The target is a response regulator receiver protein: MSQNPLISIIDDDEAVRVATESLVRSLGFGATTFASAEEFLNSARLQEISCVITDVNMPGMTGVELQSYLQAQGHNVPMIFITAFPEERTRQRVNAAGAIGFLSKPFDGGAMIQCIDKALGRDCEPTRH

The starting minibinder is: PKYKLNREGVVEALADALELYIRRGYKGMYLSFARFIEREFPKDFEEIMKEVEEKLKERLKKQ

The two are predicted to dock like this:
Amino acid sequence: MSQNPLISIIDDDEAVRVATESLVRSLGFGATTFASAEEFLNSARLQEISCVITDVNMPGMTGVELQSYLQAQGHNVPMIFITAFPEERTRQRVNAAGAIGFLSKPFDGGAMIQCIDKALGRDCEPTRH
Amino acid sequence: PKYKLNREGVVEALADALELYIRRGYKGMYLSFARFIEREFPKDFEEIMKEVEEKLKERLKKQ
């Protein structure tokens, strides 16, 4: 049986980070939080993470740069992006690189839940219940 | 079921989202999540929302 999924949340906005963590935990999943992409890279155990939720626009390494970095290192963890400044070019870039979702801030909680389900492979089994 | 009901966790998450709505206008996060909880746990929804309101009252009172 699979272990409880662990979702990493990266956002420099503490209030958004806390609310996103609470939402993830309310669904029964594990959550870890980081204030920056650098903190995530220094601390996270990538092989244990089922999904990353990341802000795009952060000081230092951006979410898009993090996506590129992880893929260059051979890590293809599912990623969900959130951003206050949604640009079509950015959305197309992260989606072409395999992003699970690209959501504007403030994001709909329901939309985030759907993205998490997709990242964890839980959105396509209507007959398994 | 697809999700296990964690009442304490759901109350906390809704209170966090509602606080963001009140303080910063993050309406979609709260409303969309509340609607999701109503659909997934319809029998528990009214009690959950009462707990959310009480929890938020306590948070705002401490400020």

All structures here are computed, and each effect on binding is a judgment drawn from how a structure prediction model rates the interface, not a measurement.

What happens if the binder takes the edits R24S and K27R? Its Arg24, on helix 1, forms a salt bridge with the target's Asp13, while its Lys27, on helix 2, has no lasting contact with the target.

This variant is a far poorer predicted binder than the starting design, which remains the incumbent, the best design so far. No reliable pose emerges. Serine is too short and uncharged to keep the salt bridge, which makes R24S the likelier cause, though the edits are not tested separately.

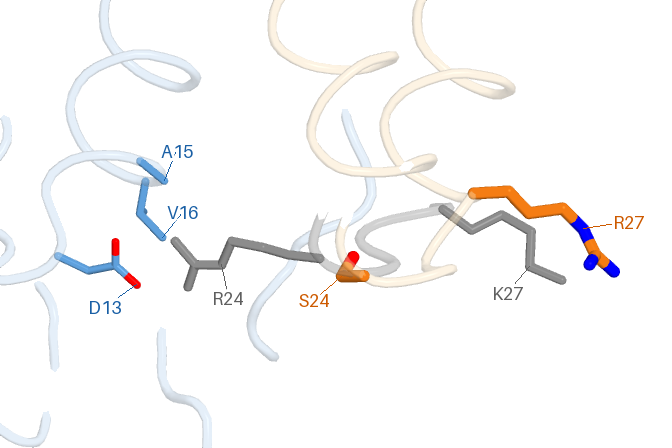
The R24S and K27R edits near the target's Asp13, Ala15 and Val16, with old side chains in gray, new ones in orange and target residues in blue. Only one of the repeated predictions is pictured each time, with dashes for its possible hydrogen bonds; some don't hold up in repeat predictions, and the text doesn't count them.

How does helix 2 respond to M29Y with S32R? The binder's Met29 rests on the target's Ala19 and Phe107 and shares a backbone hydrogen bond with the latter. Its Ser32 lies against the target's Asp108 and hydrogen bonds to the backbone of Gly109 and Gly110.

The pair is predicted to destabilize the complex severely, and the binder cannot be placed with confidence. Both positions sit close to the backbone of a target loop, where bulkier side chains may not fit.

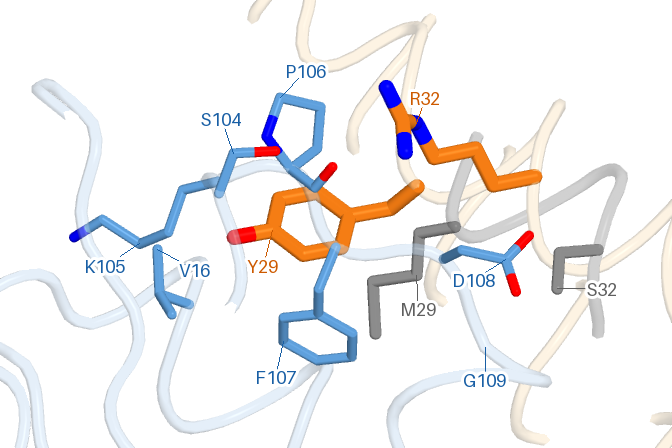
M29Y and S32R beside the target's Val16 and its stretch from Ser104 to Gly109.

What about F36K alone? The binder's Phe36, farther along helix 2, lays its ring against the target's Leu27 and Ile113.

The result is a poorer predicted binder. Lys36 still touches the target's Ile113 but leaves Leu27. Elsewhere, binder Tyr3 gains contact with target Phe29, and binder Ser32 loses its bond to target Gly109. Lysine's slender, charged side chain probably covers this hydrophobic patch less well than a ring does.

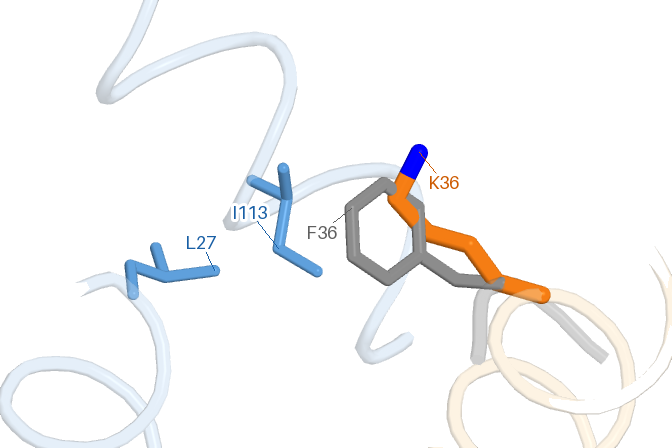
F36K with the target's Leu27 and Ile113.

What follows from L20Y, G28F and S32H together? On helix 1, the binder's Leu20 contacts the target's Ala15 and Val16. On helix 2, its Gly28 only grazes target Phe107, Asp108 and Gly109, next to the hydrogen bonds made by binder Ser32.

These edits are predicted to destabilize the complex, and the binder docks differently. Tyr20 keeps only target Ala15, Phe28 reaches target Ala19, Leu23, Phe107 and Gly109, and His32 ends up against target Ser22 and Leu23. The added bulk seems to force an arrangement whose new packing does not repay what is lost.

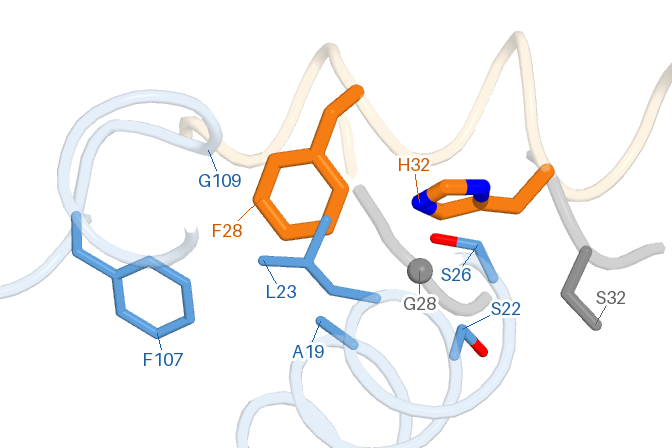
G28F and S32H, with the old binder overlaid on the new pose, among the target's Ala19, Ser22, Leu23, Phe107 and Gly109.

And if L20Y comes with R24A instead? Both edits fall on helix 1, where the binder's leucine covers target Ala15 and Val16 and its arginine pairs with target Asp13.

Compared with the incumbent, this is a much poorer predicted binder, with no trustworthy pose. Alanine cannot form the salt bridge, and tyrosine may fit the leucine's place badly, so either edit could contribute.

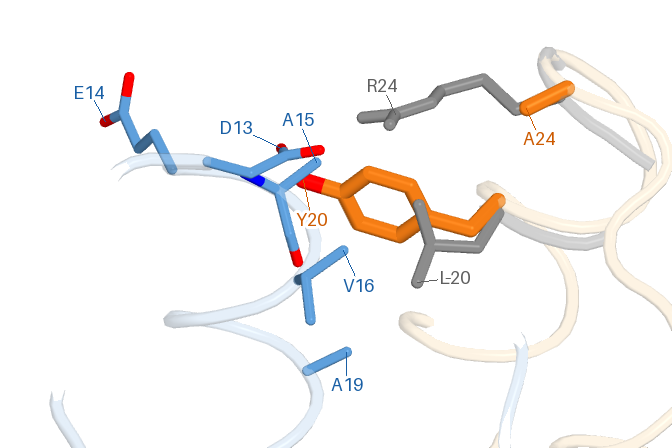
L20Y and R24A, overlaid on the earlier design's pose, near the target's Asp13, Ala15, Val16 and Ala19.

What does R24L do by itself? It exchanges the binder's partner for target Asp13 for a hydrophobic residue that is comfortable in helices.

This single edit is predicted to destabilize the complex greatly, leaving no well-defined pose. Since leucine should preserve the helix, the likely loss is arginine's long reach and positive charge. That loss could also account for the earlier variants that replace binder Arg24.

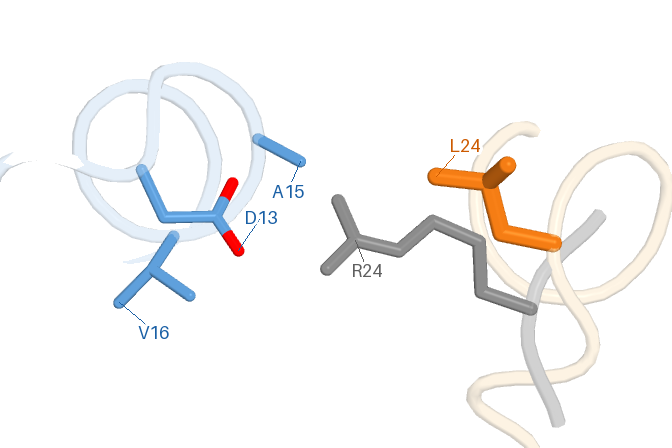
R24L alongside the target's Asp13, Ala15 and Val16.

Where do L20K and M29G lead? The binder's Leu20 sits on target Ala15 and Val16, and its Met29 on target Ala19 and Phe107.

They give a far poorer predicted binder whose position on the target is uncertain. Lysine brings charge to a nonpolar contact, while glycine removes a side chain and can loosen a helix. Hydrophobic packing plausibly suffers on both helices.

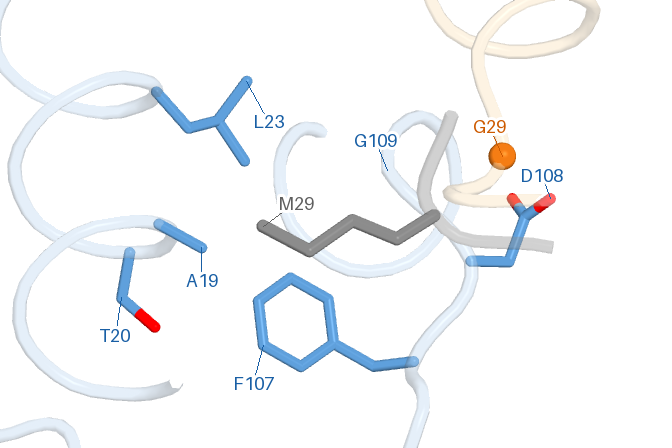
M29G amid the target's Ala19, Thr20, Leu23 and Phe107.

What would you expect from Y3R? The binder's Tyr3, in the loop near its N-terminus, leans on the target's Leu27 and hydrogen bonds to Asp117.

The predicted stability of the complex is essentially unchanged, so the incumbent stays. Arg3 forms a salt bridge with target Asp117, but the Leu27 contact goes, and binder Lys2 loses its own bridge to that aspartate. One charge pair appears simply to replace another.

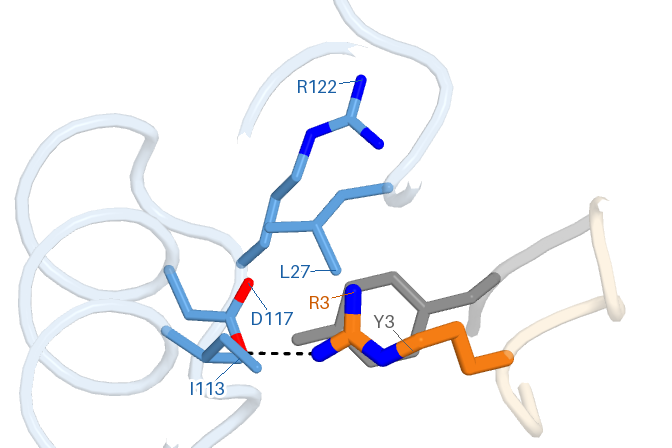
Y3R with the target's Leu27, Ile113, Asp117 and Arg122.

How do R24H and S32R fare together? In the incumbent, Arg24 bridges to the target's Asp13, and Ser32 bonds to the target's backbone at Gly109 and Gly110.

The combination is predicted to destabilize the complex sharply, and no dependable pose results. Histidine is shorter than arginine and mostly neutral, so it is probably a weak substitute opposite the aspartate. Arginine at binder position 32 may add crowding.

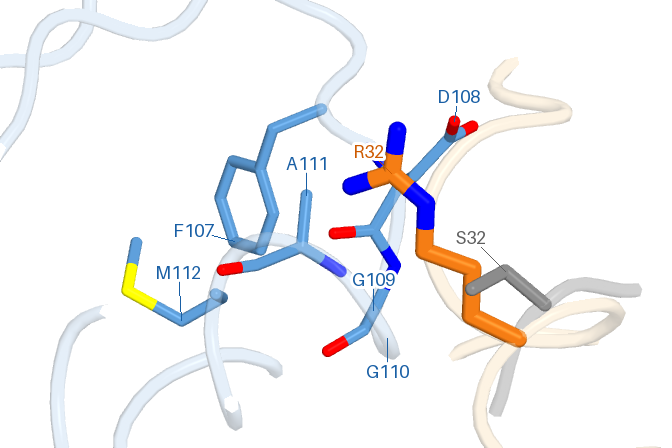
S32R, overlaid on the earlier design's pose, beside the target's residues Phe107 through Met112.

What comes of A13T with M29L? The binder's Ala13, on helix 1, touches target Ser22, and its Met29 lies against target Ala19 and Phe107.

Modest as the edits look, the variant is a much poorer predicted binder and has no convincing pose. Both add branching, which tight sites may not accommodate, but there are no reliable contacts to show which edit matters.

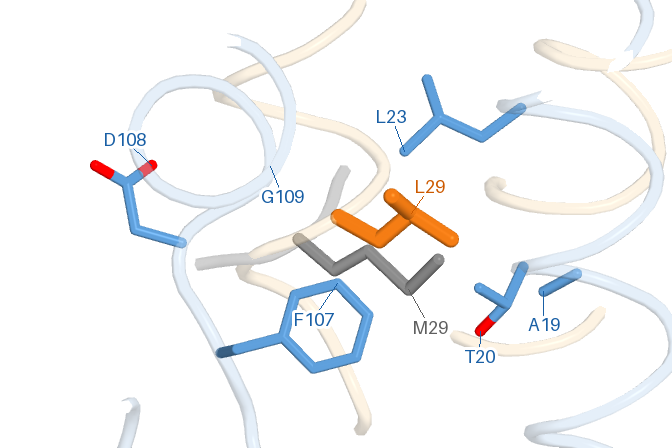
M29L near the target's Ala19, Thr20, Leu23 and Phe107.

What if K27S, M29I and V52A arrive together? Of these binder residues, only Met29 steadily engages the target, at Ala19 and Phe107. Lys27 on helix 2 and Val52 on helix 3 do not.

The set is predicted to destabilize the complex heavily, with the docking left unresolved. Suspicion falls on M29I because it lies in the interface, although the other edits could disturb the binder's own fold.

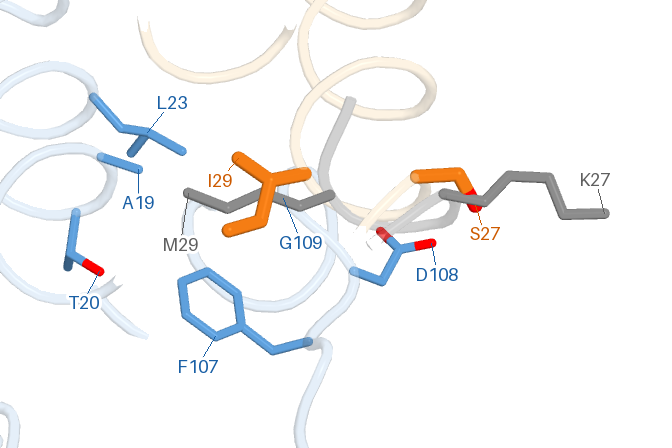
M29I and K27S with the target's Ala19, Leu23, Phe107 and Asp108.

What, then, does M29I do alone? Recall that the binder's methionine both packs against target Ala19 and Phe107 and joins Phe107 backbone to backbone.

It is enough to make a far poorer predicted binder. Ile29 still touches target Phe107, but the backbone bond and the Ala19 contact disappear, as does binder Ser32's bond to target Gly110. New packing by binder Tyr3 on target Ile113 and Asp117, and by binder Val10 on target Ser26, does not compensate. Isoleucine branches right beside the backbone and may keep helix 2 from seating against the target loop as flexible methionine allows.

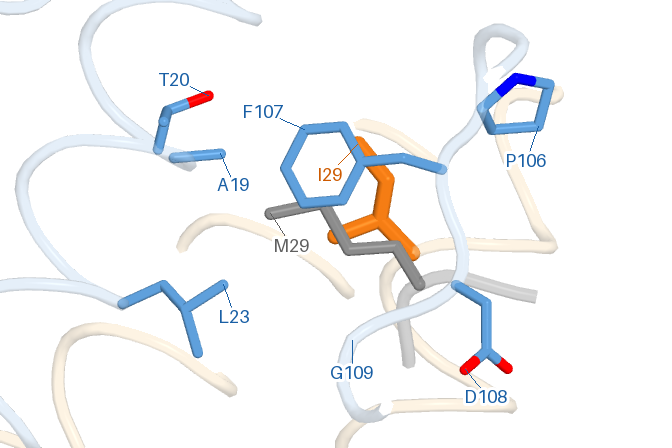
M29I among the target's Ala19, Leu23, Pro106 and Phe107.

How about G9H, R24N and S32Q? The binder's Gly9, on helix 1, lightly brushes target Ser22 and Ser26. Its Arg24 holds target Asp13, and its Ser32 meets target Asp108 through Gly110.

The variant is a far poorer predicted binder, lacking any settled pose. Losing the salt bridge could be sufficient, judging by R24L, so this says little about the larger side chains at binder positions 9 and 32.

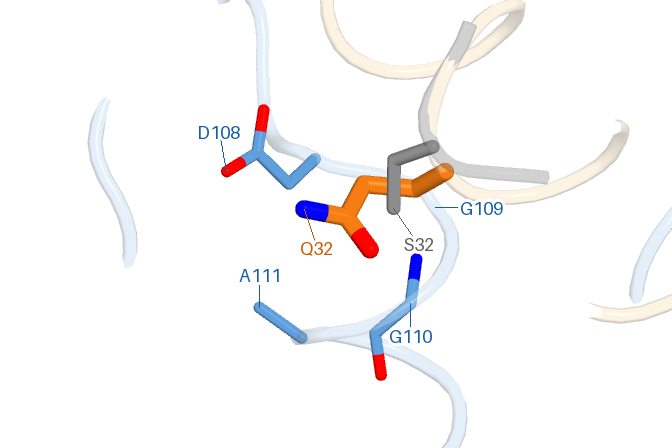
S32Q, overlaid on the earlier design's pose, next to the target's Asp108, Gly109, Gly110 and Ala111.

What is the effect of D16N? The binder's Asp16, on helix 1, contacts the target's Ala19 and Ser22 and hydrogen bonds to that serine.

The edit is predicted to stabilize the complex, and this variant becomes the incumbent. Asn16 keeps the packing on target Ala19 and the bond to Ser22. Binder Tyr3 picks up target Phe29 and binder Ser32 loses its bond to target Gly109, but both shifts also accompany F36K, so the contacts do not explain the gain. Perhaps a neutral amide costs less to bury than a charged carboxylate.

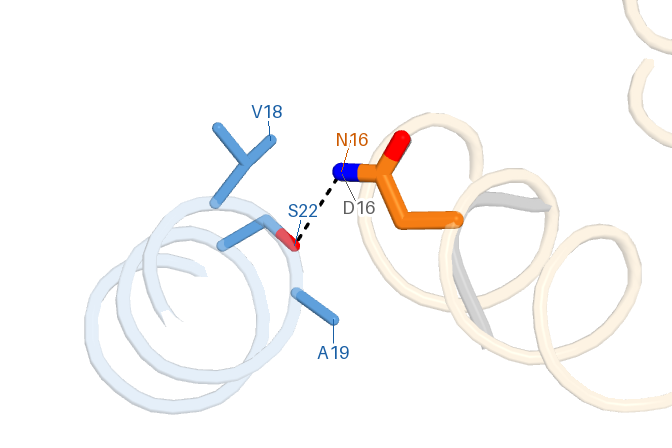
D16N beside the target's Val18, Ala19 and Ser22.

With Asn16 carried forward in the binder, what do R24G and F33L bring? Its Arg24 pairs with target Asp13, and its Phe33, on helix 2, presses against target Leu23 and Ile113.

Together they are predicted to destabilize the complex greatly, and no credible pose is found. The missing salt bridge is again the probable cause, and it obscures whatever the smaller side chain at position 33 does.

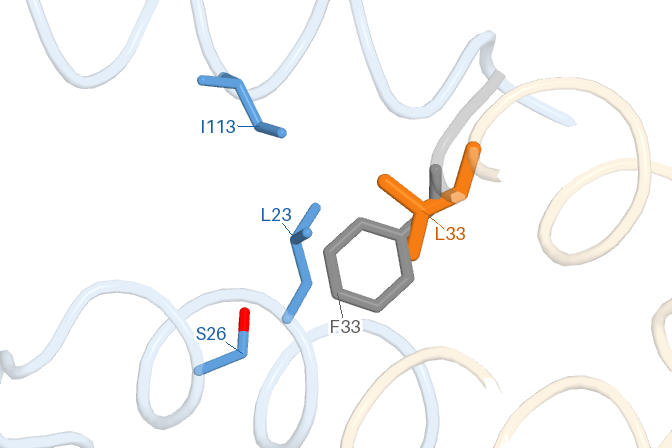
F33L with the target's Leu23, Ser26 and Ile113.

What should we expect from A17M with S32G? The binder's Ala17, on helix 1, makes no consistent target contact. In the incumbent, its Ser32 touches target Gly109 and hydrogen bonds to Asp108 and the backbone of Gly110.

This variant is a better predicted binder and takes over as incumbent. Met17 reaches target Leu23, Gly32 only skims target Asp108 through Gly110, and binder Met29 lets go of target Ala19. The serine's hydrogen bonds are evidently dispensable here. The gain may come from added hydrophobic packing, from relieved crowding at position 32, or from both.

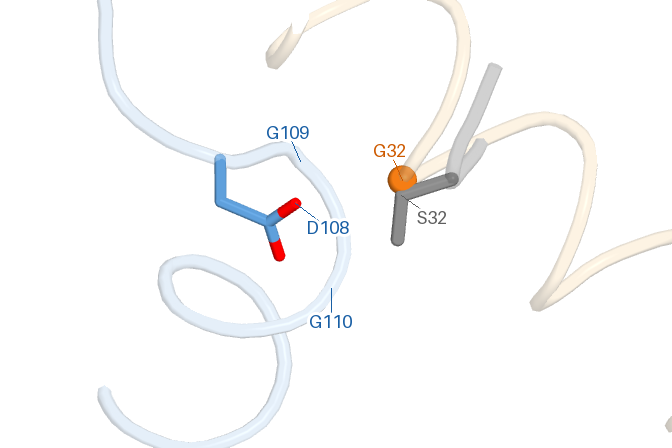
S32G facing the target's Asp108, Gly109 and Gly110.

How does this incumbent take E12F, L20M and G32R? Its Glu12, on helix 1, scarcely meets target Ser22, its Leu20 now rests on target Ala15 alone, and its Gly32 sits lightly over target Asp108 through Gly110.

The edits are predicted to destabilize the complex severely. Phe12 and Met20 find no new partners, while Arg32 lies against target Pro106 and Asp108. Binder Lys2 loses its salt bridge to target Asp117 and its hydrogen bonds with Arg122. A bulky residue at position 32 may shift the whole binder, though no variant isolates that effect.

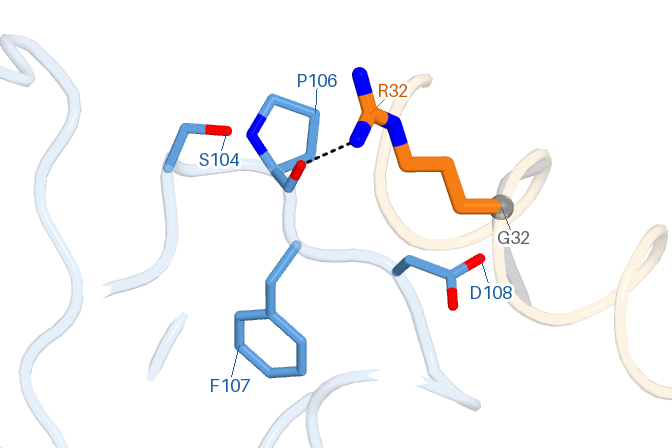
G32R, with the old binder overlaid on the new pose, near the target's Ser104, Pro106, Phe107 and Asp108.

What happens with M17L, L18R and F33Y? The binder's Met17 touches target Leu23, its neighbor Leu18 has no regular target contact, and its Phe33 covers target Leu23 and Ile113.

A better predicted binder results, and it becomes the incumbent. Leu17 settles on target Ala19, and binder Leu20 regains target Val16. Tyr33 preserves the ring's packing and adds a hydrogen bond to target Ser26, while Arg18 finds no steady partner on the target. The new hydroxyl and a snugger helix 1 are both plausible reasons, but the credit cannot be divided.

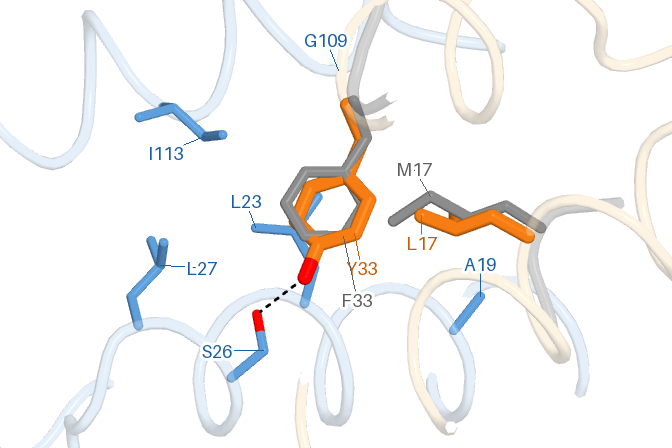
F33Y and M17L among the target's Ala19, Leu23, Ser26 and Ile113.

This variant is the best overall. It differs from the start by D16N, A17L, L18R, S32G and F33Y, and is a far better predicted binder, with a confidently modelled interface.

Its sequence is: PKYKLNREGVVEALANLRELYIRRGYKGMYLGYARFIEREFPKDFEEIMKEVEEKLKERLKKQ

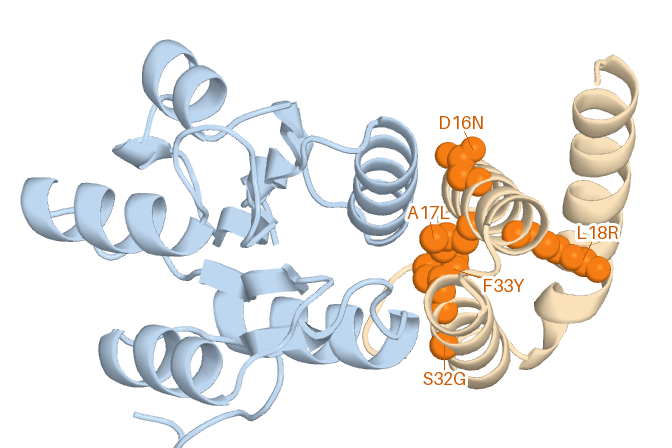
The whole final complex, with the target in pale blue, the binder in pale orange and the side chains that differ from the start as orange spheres.

So what does this target want from a binder? Most clearly, the predictions favor arginine at binder position 24, to pair with target Asp13, and methionine at 29, to pack against target Pro106 and Phe107 while its backbone bonds to Phe107. Every variant replacing either is a far poorer predicted binder.

They also favor hydrophobic cover for the target's helices. Leucines at binder positions 17 and 20 meet target Ala19, Ala15 and Val16, and aromatic rings at binder positions 33 and 36 meet target Leu23, Leu27 and Ile113. Neutral polar groups suit the target's serines: asparagine at binder position 16 for Ser22 and, less certainly, tyrosine at 33 for Ser26. At the edges, binder Lys2 and Tyr3 hold target Asp117 and Arg122, and binder Tyr26 rests on target Val16 and Pro106.

The predictions argue against charge at binder positions 16 and 36, at least as aspartate and lysine respectively, and against branching at 29. On the weaker evidence of combined edits, they also disfavor bulk at 28 and 32, where glycines probably let helix 2 lie close to the target's backbone.